# A minibinder against the ferric uptake regulation protein

The surface that this binder covered on the ferric uptake regulation protein consisted of an exposed β-strand edge, a neighboring helix and the loop between them. The 79-residue minibinder paired its first strand with that edge and laid its own helix against the target's helix and loop.

Target sequence: MSNLCSHSALASCTLPSSEQVADFLDQAEILCDRRNLRFTQLRKQVLELVCRAEQPVGAYQLLDELRQSGRSAAPPTVYRALDFLREQGLIHRLATNYTYLACAHPQHAHAAVFLVCGGCGHTQEVHTEDVIAELEQRAEQFDFTIAHASVEITGLCHRCRDPE

Starting binder: NRRRRDGIKIRVNLELEYRGKEFEIVMEADDDGEVEAFRIRFADEVDDEEMRQFRRFARMFAEVIPELARRLLRRAARQ

Folding the sequences together gives this model.
Amino acid sequence: MSNLCSHSALASCTLPSSEQVADFLDQAEILCDRRNLRFTQLRKQVLELVCRAEQPVGAYQLLDELRQSGRSAAPPTVYRALDFLREQGLIHRLATNYTYLACAHPQHAHAAVFLVCGGCGHTQEVHTEDVIAELEQRAEQFDFTIAHASVEITGLCHRCRDPE
Amino acid sequence: NRRRRDGIKIRVNLELEYRGKEFEIVMEADDDGEVEAFRIRFADEVDDEEMRQFRRFARMFAEVIPELARRLLRRAARQ
Repeated sequence: MSNLCSHSALASCTLPSSEQVADFLDQAEILCDRRNLRFTQLRKQVLELVCRAEQPVGAYQLLDELRQSGRSAAPPTVYRALDFLREQGLIHRLATNYTYLACAHPQHAHAAVFLVCGGCGHTQEVHTEDVIAELEQRAEQFDFTIAHASVEITGLCHRCRDPE
Repeated sequence: NRRRRDGIKIRVNLELEYRGKEFEIVMEADDDGEVEAFRIRFADEVDDEEMRQFRRFARMFAEVIPELARRLLRRAARQ
């Protein structure tokens, strides 16, 4: 069933409670420590804002929210934090509109499939490990490594197709 | 004259590495497999042999994307 207008959030990466967000941030810190990387205060704050967002969030919205919280931030600083978080598999970027959302499975975050409603804008991540593995296997046949992959399928959800 | 209910659009974005060089492929297609846009962007200089390899991959990828997308749509509809 395609449910593009539903309020289905990404499972473990879209955290509605403060406790769940805190747990994800703790896991992100542990992951960065294991990789010998610095999980700075700015990176943690940006990740928290992405995790708390109800829908994929853009860099300028994140900048505004950082500034409202009292942090002095500039666009390049926010983009570098987003690039870091994406590289570590903690967030995804939607290529169509350059918005970000938290990753449901950081260990396998480099490839994702999204269903996007062209009517209401709701976005749902669909996890299919066999499609990810197939893309990786085909790239390896040409000596390519996939750093990131996204498939965005835009259509109309049930409600936008049959309004009222 | 394509309407929301008449068209499904598929956009695939791949960020790839080949022997230390980075490139990005963006492909847009409809659910019938018609490629509507195709772009390659390079972060580094690319020689003729590397470009030939990228084009071979892109051609293979364009042939398989419609079937992969239909498979994904069927699975998403069943969830």

All structures and effects on binding described here were computed, so they are plausible estimates rather than measurements. Each design added mutations to the baseline, the best binder up to that point, which was initially the starting sequence. Residues belong to the binder unless marked as the target's.

## The binder helix and its neighbors

The first design carried Q53I/V64I/L68M, all in the helix. Q53 had hydrogen-bonded to the backbone of target F142, V64 had rested on target R138, and L68 on target L135. Swapped into the baseline, these mutations left predicted binding about the same and were not kept. I53 lost the hydrogen bond, while M68 additionally reached target V131 and V151, so losses and gains may have cancelled.

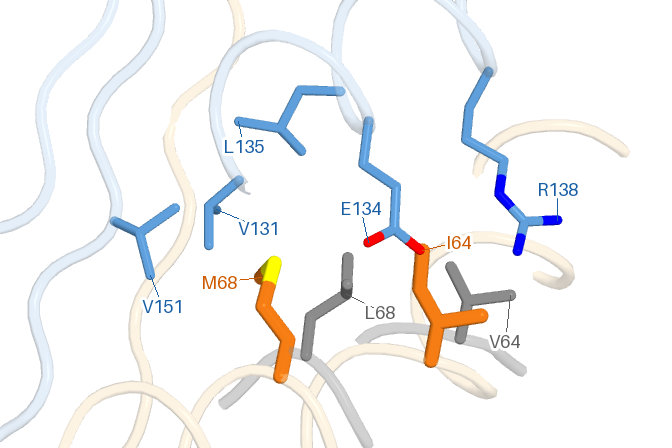
L68M and V64I near target V131, L135, R138 and V151, with old side chains gray, new ones orange and target residues blue. These views use one predicted model apiece and draw its polar contacts as dashes; only those that persist from model to model count as bonds in the text.

In I10W/F61Y/L72F, strand residue I10 had only grazed target V151 to I153, while in the helix F61 had touched target L135, and L72 target V113 and V131. Our calculations indicated that the set disfavored complex formation, and it was dropped. W10 and F72 both pressed on target I153, perhaps crowding the seam between strand and helix.

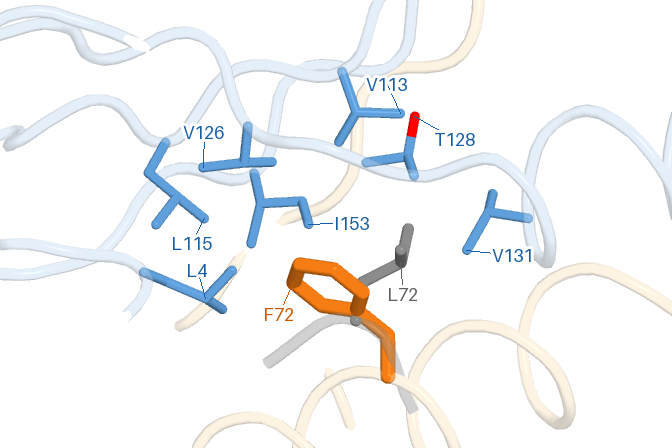
L72F among target V113, V126, V131 and I153.

R5I/L72E/A77V changed the same leucine, along with a loop and a helix residue that had no lasting contact with the target. Predicted affinity stayed about the same, and the baseline stood. E72 lay against target T128 and V131, near the like charge of target D130, which suggested a site exposed enough to tolerate a carboxylate.

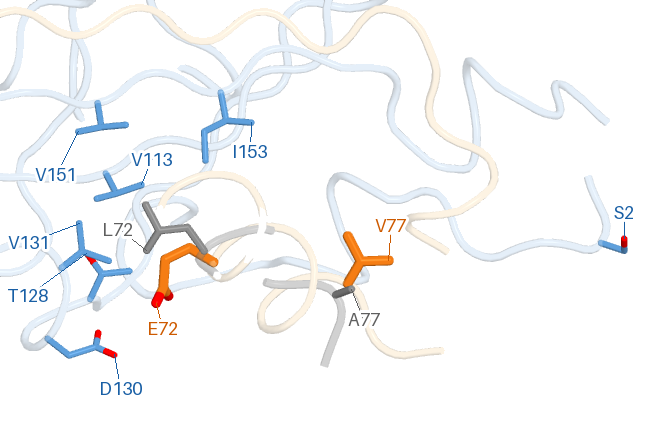
L72E and A77V with target V113, T128, D130 and V131.

I10T/V12N/L72E combined that glutamate with mutations at the lightly engaged I10 and at V12, which had sat on target V151. This design likely ranked below the baseline as a binder and was discarded. T10 touched target I153, but N12 only brushed the target strand. Since L72E had been tolerated before, I suspected the polar strand mutations, particularly the loss of a hydrophobic, strand-favoring valine.

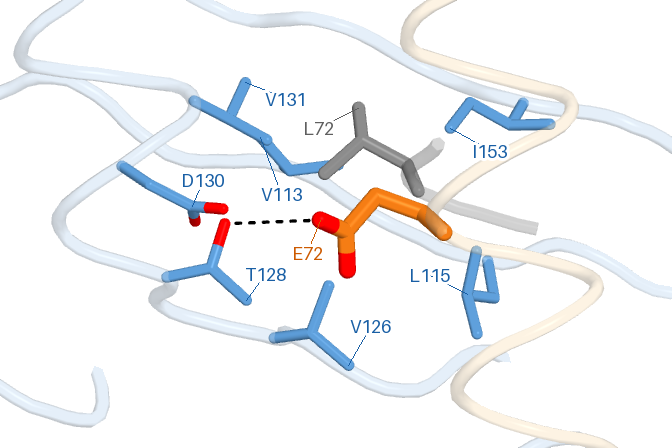
L72E beside target T128, D130, V131 and I153.

## Along the paired strands

I10F/L16M/Q79R revisited I10 and changed L16, which had leaned on target I146, and the terminal Q79, which had skimmed target V126. Affinity was estimated to be close to that of the baseline, which was retained. F10 met target I153, and M16 covered target F144 and I146, apparently an adequate stand-in for leucine.

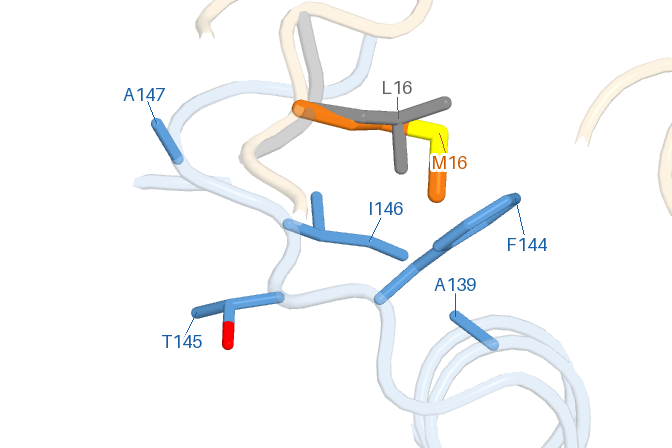
L16M next to target F144 and I146.

In R4N/E15T/A77G, only strand residue E15 had engaged the target steadily, with salt bridges to target R86 and R93 and backbone hydrogen bonds to target A147 and H148. When introduced, the mutations had no clear effect on modelled binding and were left behind. T15 lost the salt bridges but preserved the backbone pairing, so the charge seemed dispensable.

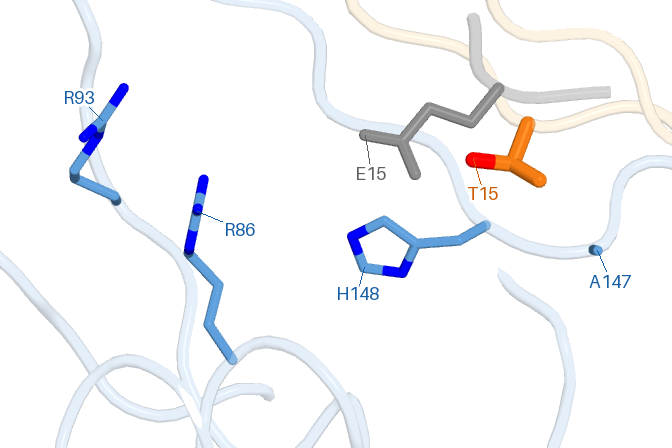
E15T with target R86, R93, A147 and H148.

Next came I10V/R11L/M60R. Beside I10, R11 had touched target T96 and paired with the backbone of target E152, while helix residue M60 had spanned target R138 and F142. The mutations boosted predicted binding, and this design became the baseline. L11 added packing against target E152, V10 remained loosely engaged, and R60 held only target F142. Leucine may have fitted better across the paired strands, though no mutation was tested alone.

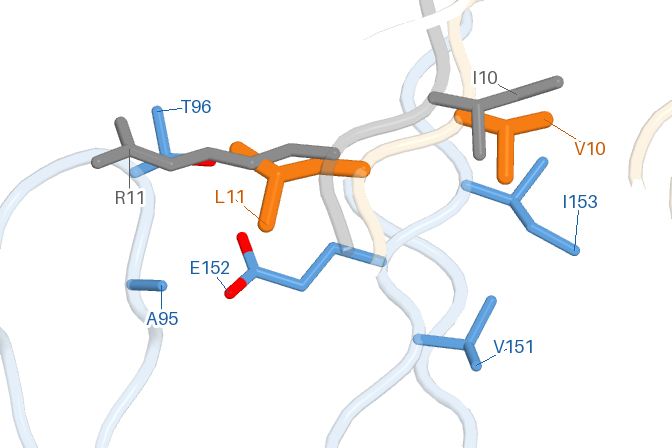
R11L and I10V opposite target T96, V151, E152 and I153.

V10Q/Y18V/E24Q altered the new valine, Y18, which had lain on target D143 and F144, and second-strand E24, which had formed a salt bridge with target R93. The calculations indicated that this strongly disfavored complex formation, and it was rejected. No reliable binding geometry emerged, so losing the tyrosine's cover over the target loop was only one possible cause.

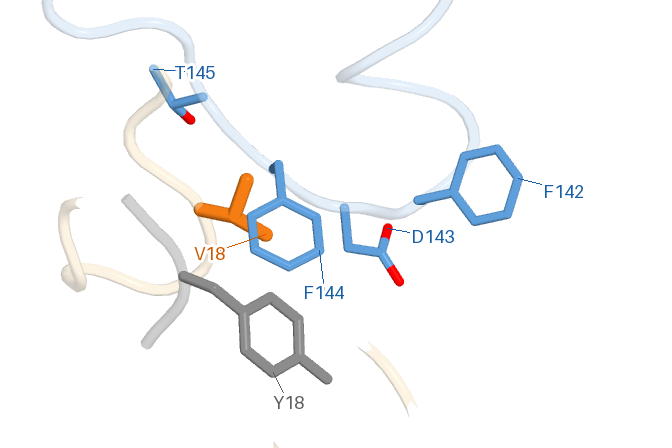
Y18V, laid onto the earlier design's pose, near target F142, D143 and F144.

## Around the target's loop and helix

L16A/Q53A/F57A trimmed side chains that had converged on target F144, with F57 also touching target A139 and F142. Predicted affinity went down, and the baseline stayed. A16 made only glancing contact, A53 disengaged, and A57 retained just target F144. F61 picked up contacts nearby, but probably could not replace the missing hydrophobic bulk.

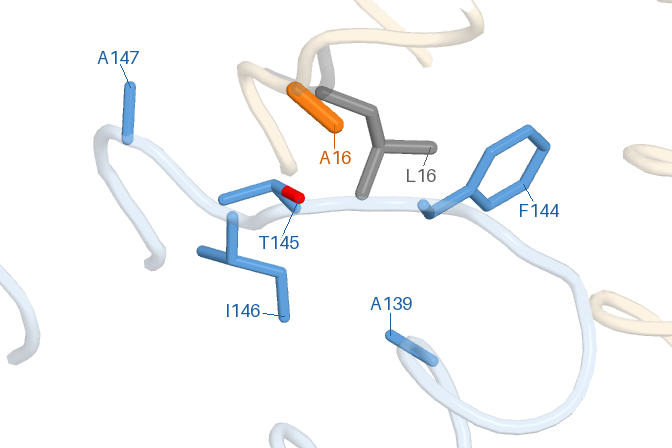
L16A facing target F144, T145 and I146.

K9S/E15R/F57Y changed K9, a backbone partner of target T154, together with the salt-bridging E15 and the same F57. The result likely ranked below the baseline as a binder and was set aside. Backbone pairing survived, but the salt bridges from position 15 vanished, Y57 lost target A139, and Q53 let go of the target. Threonine had been tolerated at 15, so repulsion from target R86 and R93, or the added hydroxyl at 57, seemed a likelier cause than the missing bridges.

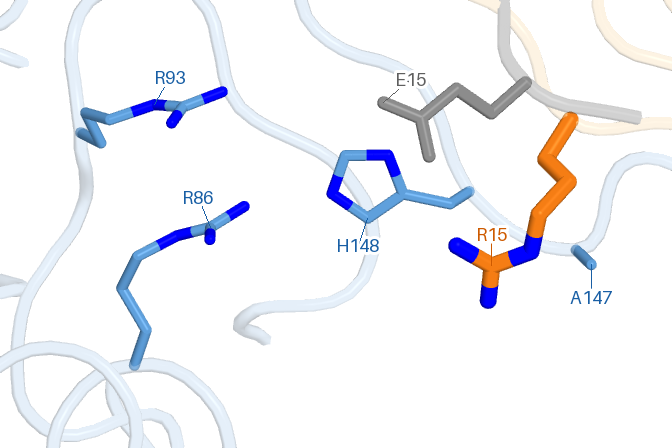
E15R near target R86, R93 and H148.

In Q53M/R56F/L72F, helix residues Q53 and R56 had both contacted target F142, and L72 in this baseline had touched target V131 and V151. Affinity was estimated to be lower than the baseline's, and the mutations were not kept. Neither M53 nor F56 held the target, although F72 added target I153. A looser grip on target F142 was plausible, but both designs containing L72F had fared worse.

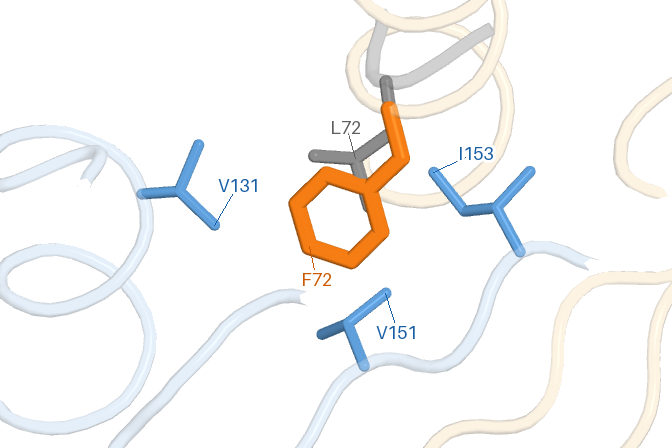
L72F against target V131, V151 and I153.

L16K/R71L/R75H replaced the leucine on target F144 and I146, plus the helix arginines that had bridged to target E134 and D130, respectively. Once introduced, these mutations severely impaired predicted binding and were discarded. The binder could not be placed with confidence. Burying a lysine while removing salt bridges would be costly, though there were no contacts to confirm that reading.

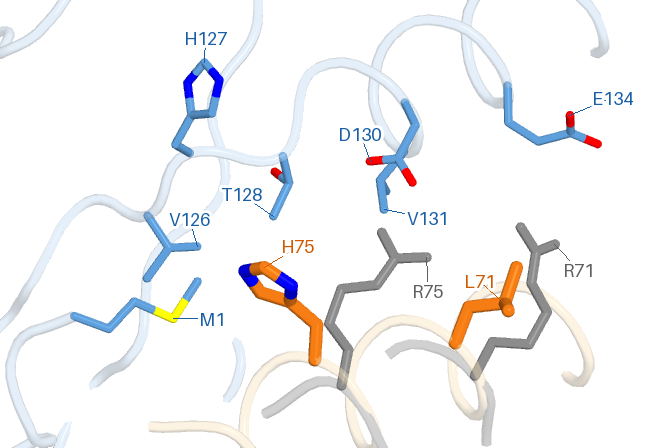
R75H and R71L near target D130, V131 and E134.

L16W/F54A/L68F changed that leucine again, along with helix residues F54, which had touched target F144, and L68, which had touched target V131. The swap weakened modelled binding, and the baseline held. F68 gained target L135 and V151, but A54 lost contact, W16 lost target I146, and E17 lost its backbone hydrogen bond to target T145. Tryptophan may have pried the end of the strand away.

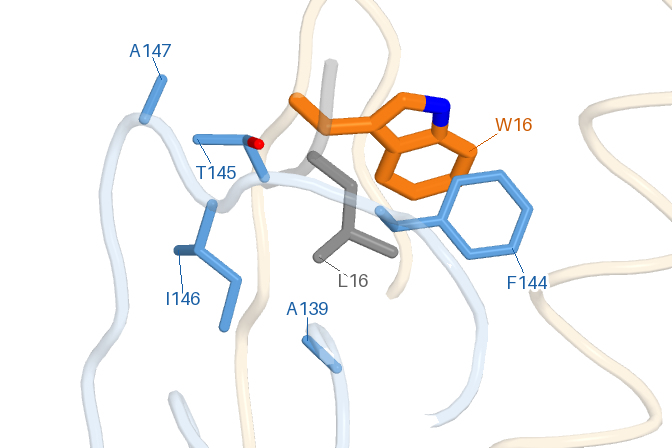
L16W beside target F144, T145 and I146.

## Where strand and helix meet the target

In G7I/L14R/R71Y, loop residue G7 had grazed target T154, strand residue L14 had sat on target A149, and R71 had paired with target E134. Our calculations indicated that complex formation was heavily disfavored, and the design was dropped. With no trustworthy complex to inspect, I could only suspect a buried charge at 14 or the lost salt bridge at 71.

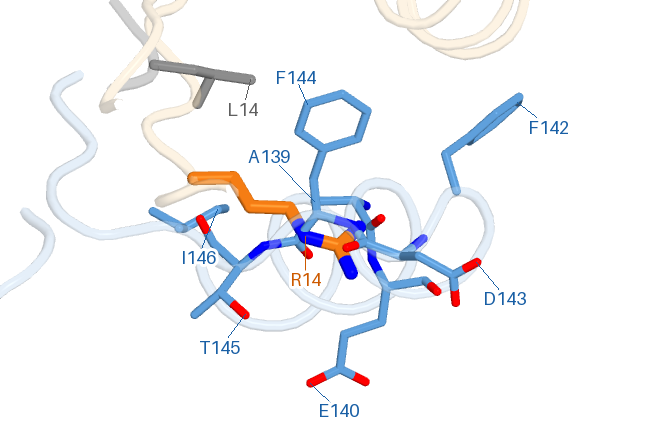
L14R, superimposed on the earlier design's pose, with target A139, F144 and I146.

E15N/E17D/V64P changed the glutamates whose backbones had paired with target T145, A147 and H148, and the helix valine on target R138. Predicted affinity fell sharply, so the baseline remained. The pairing persisted and P64 still touched target R138, but N15 made no salt bridges, and Q53 and R56 lost target F142. Proline probably distorted the helix, and asparagine and aspartate are also poor strand formers.

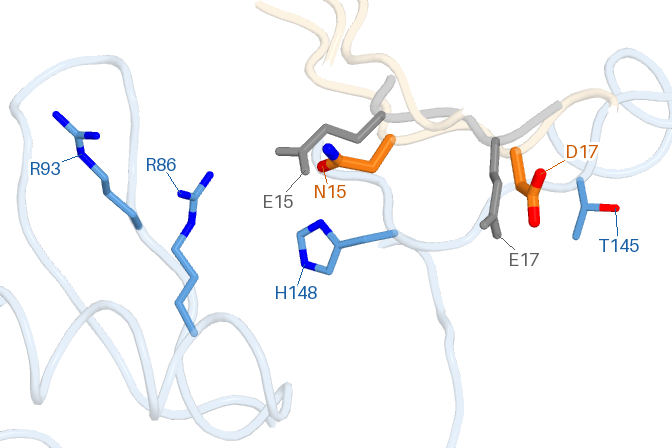
E15N and E17D with target R86, R93, T145 and H148.

In I8V/E17I/R75A, loop residue I8 had brushed target T154 and G155, E17 had paired with target T145, and R75 had bridged to target D130. This design likely ranked alongside the baseline as a binder and was not adopted. I17 kept the backbone hydrogen bond, while A75 gave up a salt bridge that apparently contributed little.

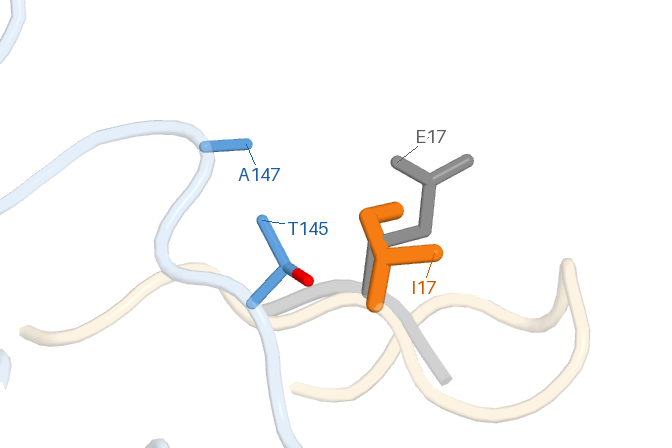
E17I across from target T145 and A147.

Y18E/R56W/F61I replaced the tyrosine on target D143 and F144, the arginine on target F142 and the phenylalanine on target L135. Affinity was estimated to be far lower than the baseline's, and the set was rejected. E18 hydrogen-bonded to target T145 and W56 stayed on target F142, but I61 shifted to target R138 and Q53 disengaged. The new polar contacts presumably did not repay the lost aromatic packing.

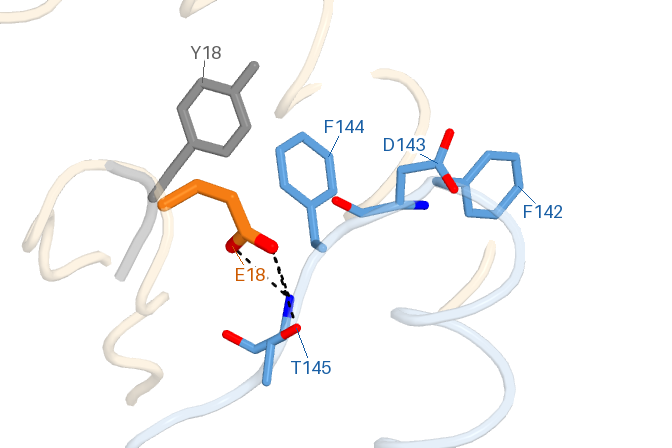
Y18E near target D143, F144 and T145.

In N13A/R60Y/L73M, N13 had touched target A95 and paired with target S150, R60 had rested on target F142, and L73 had skimmed target I153. When introduced, the mutations improved predicted binding and were carried forward. A13 kept the backbone pairing, and M73 made no lasting contact. Y60 lay against target R138 and F142 and hydrogen-bonded to target R138 and Q141, a likely source of the gain, although it was not tested separately.

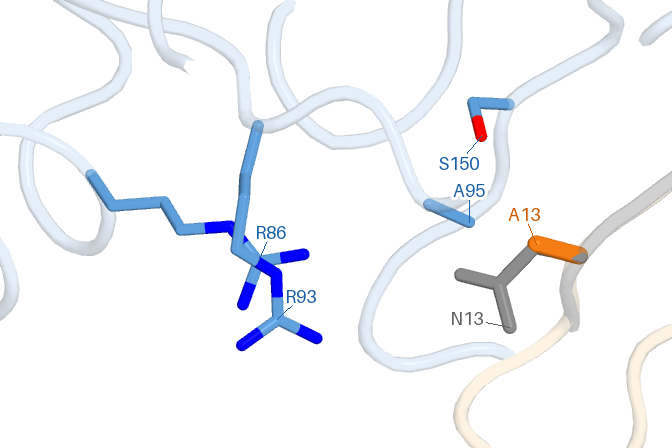
N13A with target R93, A95 and S150.

## The interface as a whole

That last design was the best overall. It carried I10V/R11L/N13A/M60Y/L73M relative to the start and ranked far above it as a predicted binder, with a confidently modelled interface.

Final binder: NRRRRDGIKVLVALELEYRGKEFEIVMEADDDGEVEAFRIRFADEVDDEEMRQFRRFARYFAEVIPELARRLMRRAARQ

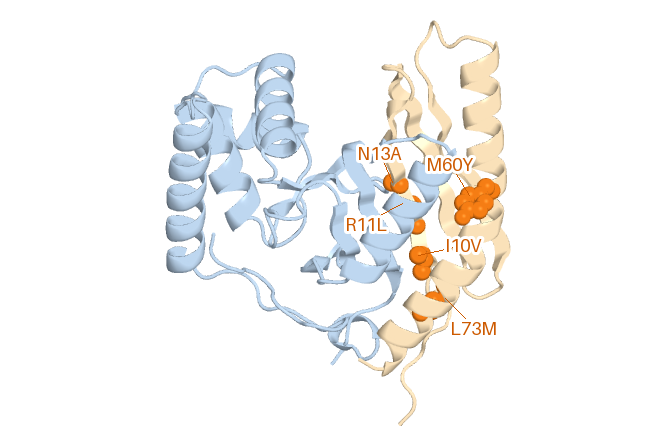
The final complex, with the target pale blue, the binder pale orange and side chains that differ from the start as orange spheres.

The predictions favored a binder that paired its strand, from position 9 to 17, with target T154 to T145, and backed that pairing with medium-sized hydrophobic side chains at 12, 14 and 16. They favored aromatic residues at 18, 54 and 57 around target F144, and a tyrosine at 60 able both to pack and to hydrogen-bond near target R138 and F142. Valine at 10, leucine at 11 and alanine at 13 belonged to the favored combinations. The salt bridges from 15 and 75 appeared optional, whereas R71 was replaced only in designs that fared far worse and seemed safer to keep.

Because mutations always came in groups, the cautions were inferences too. The predictions argued against polar or charged residues at 12, 14 and 16, very small or very large ones at 16, arginine at 15, phenylalanine at 72, proline within the helix, and stripping the aromatic cover from target F144.